# Reading a nanobody interface, mutation by mutation

The target is an SCP2 domain-containing protein: MASRHTEGNMDQDTIALQQWIQAQTGIKRNAPGLAGIAGRLLLQVNGMQVAVMQIDDGFLELTNDSSDADAVSNFLDVVSIVDFLTGTLNPAVAMLQGKMDANGDLYFTVKTLFGLQVGQPFDPVEFMRENGDA

The starting binder is a nanobody, numbered sequentially along its chain: QVQLVESGGGLVQAGDSLRLSCAASGLTGSIFLMGWFRQAPGREREFVASIFFSFGLTYGTDSVKGRFAISRDNAKNTMYLQMNSLKPEDTAVYYCAATVTYSDGTKKNYWGQGTQVTVSS

All structures and binding effects here are computed predictions, not measurements.

## CDR1 and CDR2 against the target's helices

Trial 1 changes S to V at position 50 of the binder, where the serine grazes target A92 and L96. The mutation is predicted to be tolerated, without gain, so the starting sequence remains the working design. V50 rests against A92, but binder F52 loses target M95, and the two effects may cancel.

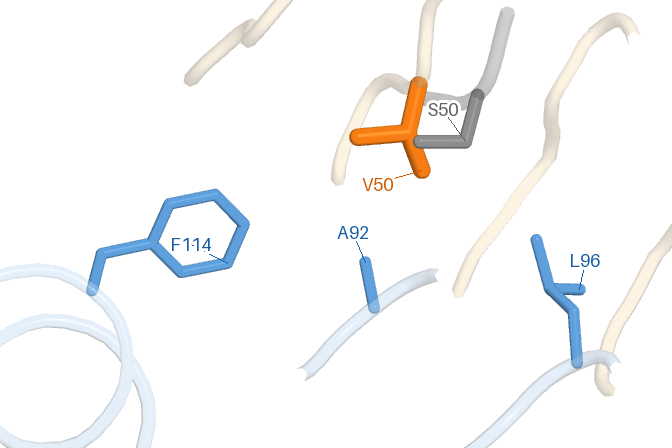
S to V at position 50 near target A92, L96 and F114, with the old side chain gray, the new one orange and target residues blue. The close-ups each come from a single predicted structure, whose polar contacts are dashed; the text counts only contacts that most of the models share.

Trial 2 changes G to L at position 35, in CDR1, where glycine just reaches target L96. This is predicted to weaken binding and is dropped. The complex cannot be modelled reliably, so there are no new contacts to read; perhaps leucine needs more room than the site offers.

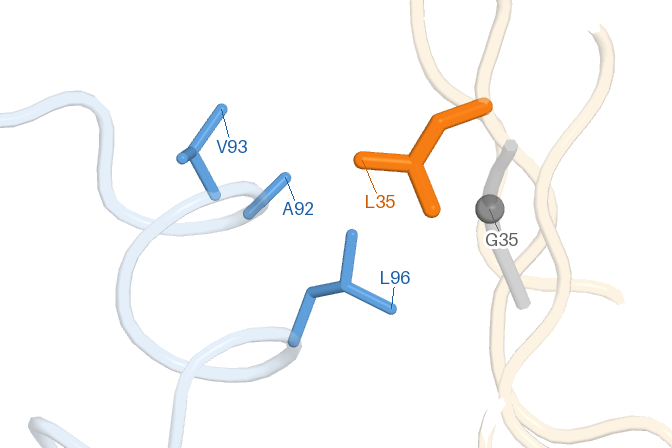
G to L at position 35, with target A92, V93 and L96.

Trial 3 combines F to I at position 52 with L to I at position 57, both in CDR2. F52 lies against target A92, M95, V110 and F114, and L57 against F114. Predicted binding is about the same, and neither mutation is kept. I52 retains only F114 and I57 brushes V110, but binder F32 gains V110 and binder K107 gains M95, which may compensate.

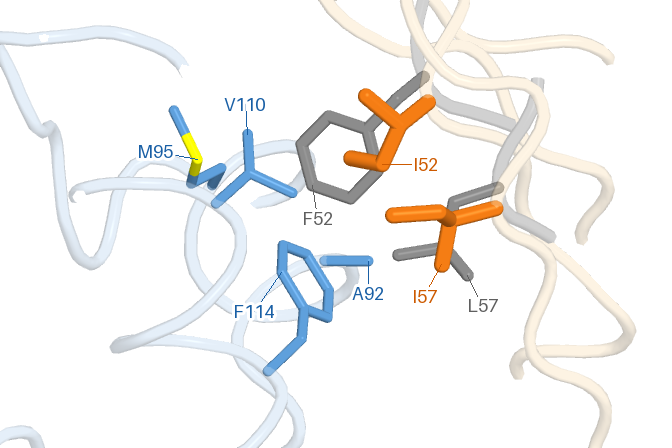
F to I at position 52 and L to I at position 57, with target A92, M95, V110 and F114.

Trial 4 pairs L to R at position 33 with S to V at position 54. L33 nestles among target A92, M95 and L96, while S54 skims target L106. The pair is predicted to be very damaging and is discarded. No dependable binding geometry emerges. A charge among nonpolar side chains is a plausible cause, though the two mutations are not separated.

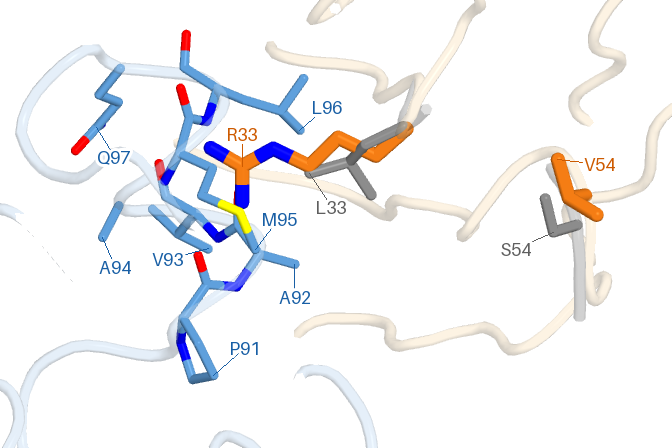
L to R at position 33 and S to V at position 54, laid onto the earlier design's pose near target A92, M95 and L96.

Trial 5 takes L to I at position 57 alone, replacing a leucine that touches target F114. The predicted effect is neutral, and the working design stands. I57 touches target V110 instead, apparently trading one hydrophobic contact for a comparable one.

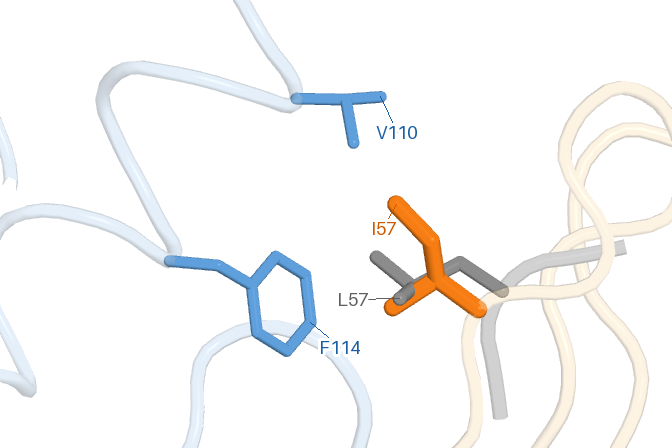
L to I at position 57, with target V110 and F114.

## Around target N90 and L106

Trial 6 changes Y to D at position 59, where the CDR2 tyrosine leans on target loop residue N90. The mutation is predicted to strengthen binding and joins the working design. D59 hydrogen-bonds to N90 and contacts target F114, while binder N109 loses its hydrogen bond to the backbone of target M95. A carboxylate is a good acceptor for an asparagine amide, which probably helps outweigh that loss.

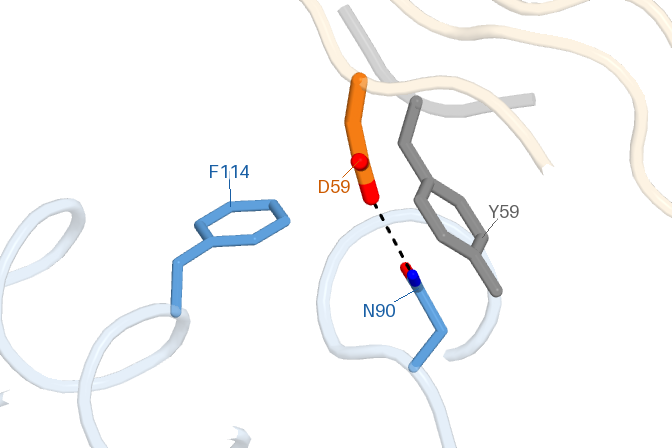
Y to D at position 59, with target N90 and F114.

Trial 7 brings F to I at position 55 and T to E at position 101. Binder F55 sits against target L106, whereas binder T101, in CDR3, has no consistent partner. Binding is predicted to strengthen greatly, and both mutations are carried forward. I55 touches target L106 and V110, E101 grazes target N103, and binder N109 gains target L96. The compact isoleucine may fit the helix better, but neither mutation can be credited alone.

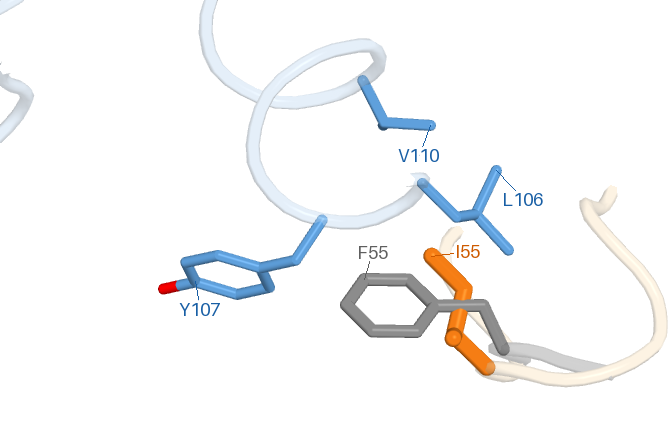
F to I at position 55, with target L106, Y107 and V110.

Trial 8 changes S to M at position 54 and I to Y at position 55. The serine hardly reaches target L106; the isoleucine covers L106 and V110. Together the mutations are predicted to be damaging, and they are set aside. Both new residues contact L106, and Y55 exchanges V110 for target Y107. Elsewhere, binder F37 gains target Q97 and binder N109 loses target L96. Giving up V110 may matter, although M54 could also contribute.

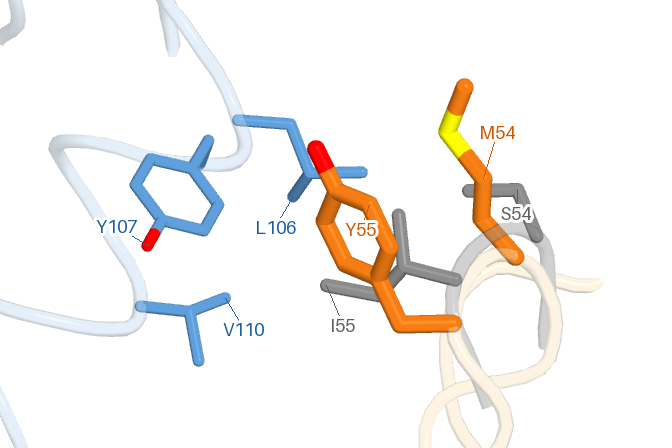
S to M at position 54 and I to Y at position 55, with target L106, Y107 and V110.

## Around target M95, L96 and F114

Trial 9 changes F to R at position 52, whose ring now touches target M95, V110 and F114. A large weakening of binding is predicted, so F52 stays. The variant cannot be placed on the target with confidence. Burying arginine's charge in this oily patch is probably costly.

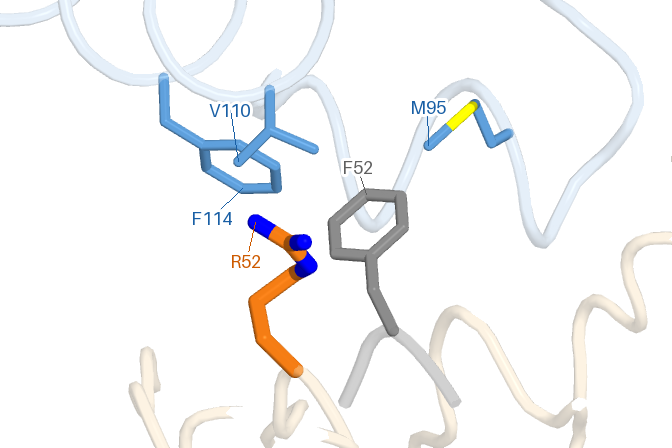
F to R at position 52, with target M95, V110 and F114.

Trial 10 changes G to Q at position 35, the glycine that lightly touches target L96. This is predicted to be severely damaging and is not kept. Q35 contacts target A92 and hydrogen-bonds to its backbone, while binder F52 gains A92 and binder W111 gains L96. However, binder L33 loses target M95 and L96. Together with the leucine result, this suggests that bulk at position 35 disturbs the neighboring packing, at a cost a new hydrogen bond does not repay.

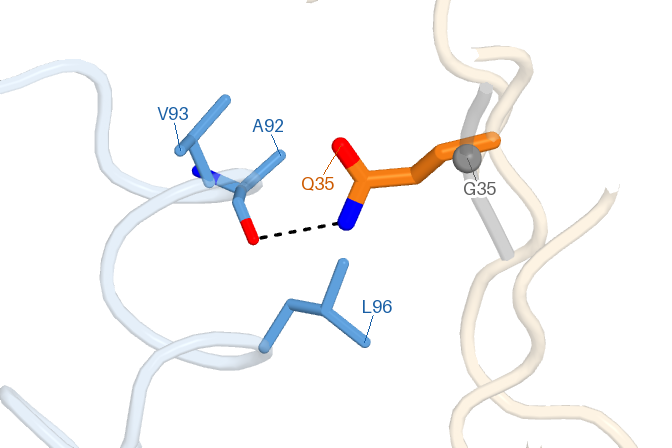
G to Q at position 35, with target A92, V93 and L96.

Trial 11 changes F to D at position 52, again replacing the ring against target M95, V110 and F114. The mutation is predicted to weaken binding sharply and is rejected. D52 holds no lasting contact, although binder S54, L57 and K107 pick up target L106, F114 and M95, respectively. Both charges fare badly while isoleucine is tolerated in trial 3, so the site seems to need a nonpolar side chain.

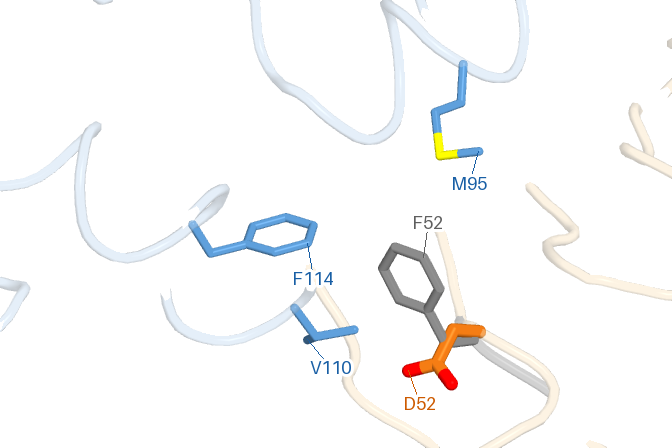
F to D at position 52, with target M95, V110 and F114.

## The target's strand and neighboring helices

Trial 12 changes K to R at position 107, in CDR3. The lysine forms a salt bridge with target D101 and hydrogen bonds to target N103 and the backbone of target A102. The swap is predicted to be highly damaging, and lysine is retained. R107 keeps the D101 and A102 interactions but loses N103, and binder F32 loses target M95. Charge alone seems insufficient: lysine's small ammonium group probably fits these partners better than arginine's broad guanidinium.

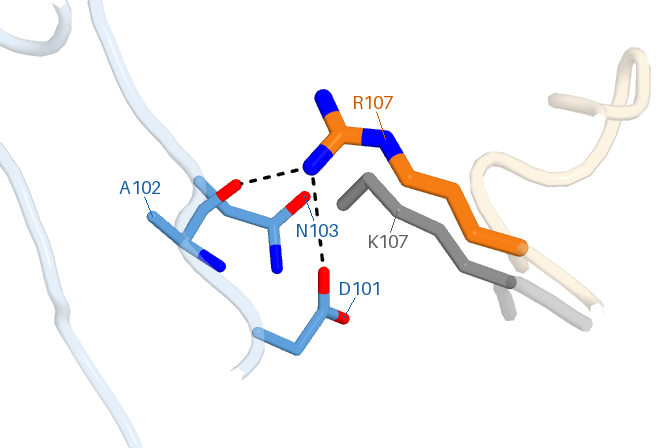
K to R at position 107, with target D101, A102 and N103.

Trial 13 changes L to F at position 57, where the working design's leucine rests on target V110. The mutation is predicted to be advantageous and is adopted. F57 reaches both V110 and target F114. The larger ring likely bridges two residues that leucine and isoleucine tend to touch one at a time.

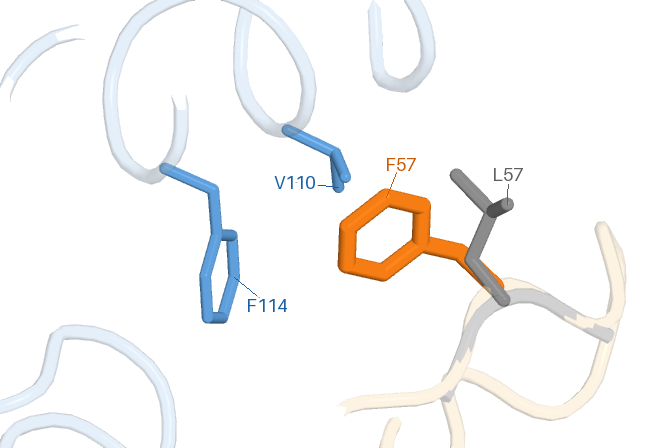
L to F at position 57, with target V110 and F114.

Trial 14 combines F to Y at position 32 with S to R at position 54. F32 lies against target L106, which S54 only brushes. The pair is predicted to be tolerated, leaving the working design unchanged. Y32 touches target M95 and L106, and R54 also meets L106. The contacts do not explain why this extra packing brings no gain.

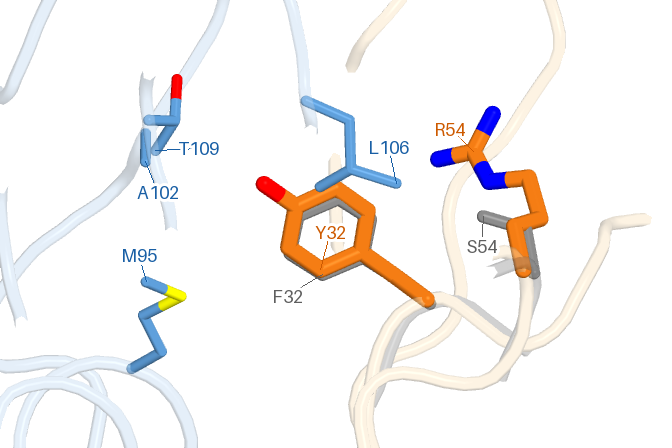
F to Y at position 32 and S to R at position 54, with target M95, A102, L106 and T109.

Trial 15 changes T to S at position 99, a CDR3 residue in slight contact with target M95 and L96. Predicted binding hardly moves, and T99 stays. S99 still grazes L96, and binder N109 gains a hydrogen bond to the L96 backbone. Threonine's methyl group appears to contribute little.

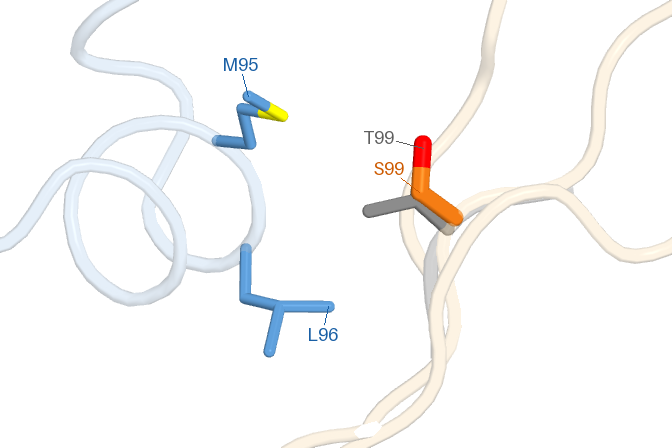
T to S at position 99, with target M95 and L96.

Trial 16 joins L to R at position 33 with I to F at position 55. L33 contacts target A92, M95 and L96, and I55 contacts target L106 and V110. The combination is predicted to weaken binding greatly and is discarded. It yields no trustworthy model of the complex. R33 is the likelier cause, since it also appears in trial 4 and earlier designs accommodate F55, but it is never tested alone.

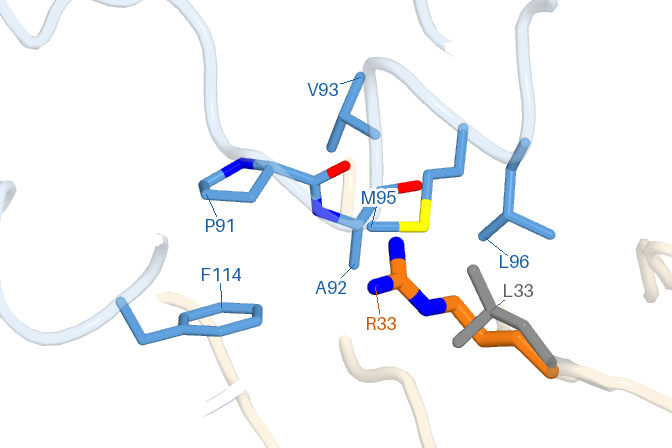
L to R at position 33, laid onto the earlier design's pose near target A92, M95 and L96.

## The whole interface

The best design comes from trial 13 and carries I55, F57, D59 and E101. It is predicted to bind far more strongly than the start, with a confidently modelled interface.

Its sequence is: QVQLVESGGGLVQAGDSLRLSCAASGLTGSIFLMGWFRQAPGREREFVASIFFSIGFTDGTDSVKGRFAISRDNAKNTMYLQMNSLKPEDTAVYYCAATVEYSDGTKKNYWGQGTQVTVSS

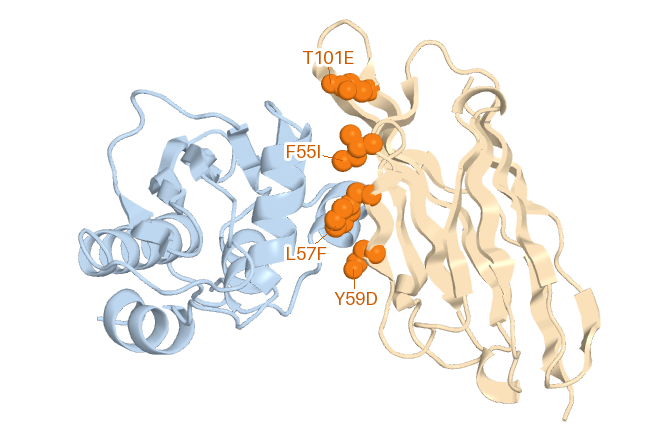
The final complex, with the target pale blue, the binder pale orange and side chains that differ from the start as orange spheres.

The predictions favor a nonpolar binder surface over the target's helices. Binder L33 covers target A92, M95 and L96, and binder F52 covers target M95, V110 and F114. Binder F32 adds packing on target L106, as the unvaried framework residues F37 and F47 do on target V93. An aromatic ring is favored at binder position 57, and isoleucine at 55, at least alongside E101.

The favored polar contacts are specific: aspartate at binder position 59 for target N90, and lysine at 107 for the target strand from D101 to N103. The predictions argue against charge at binder position 52 and probably 33, bulky replacements for G35, and arginine in place of K107.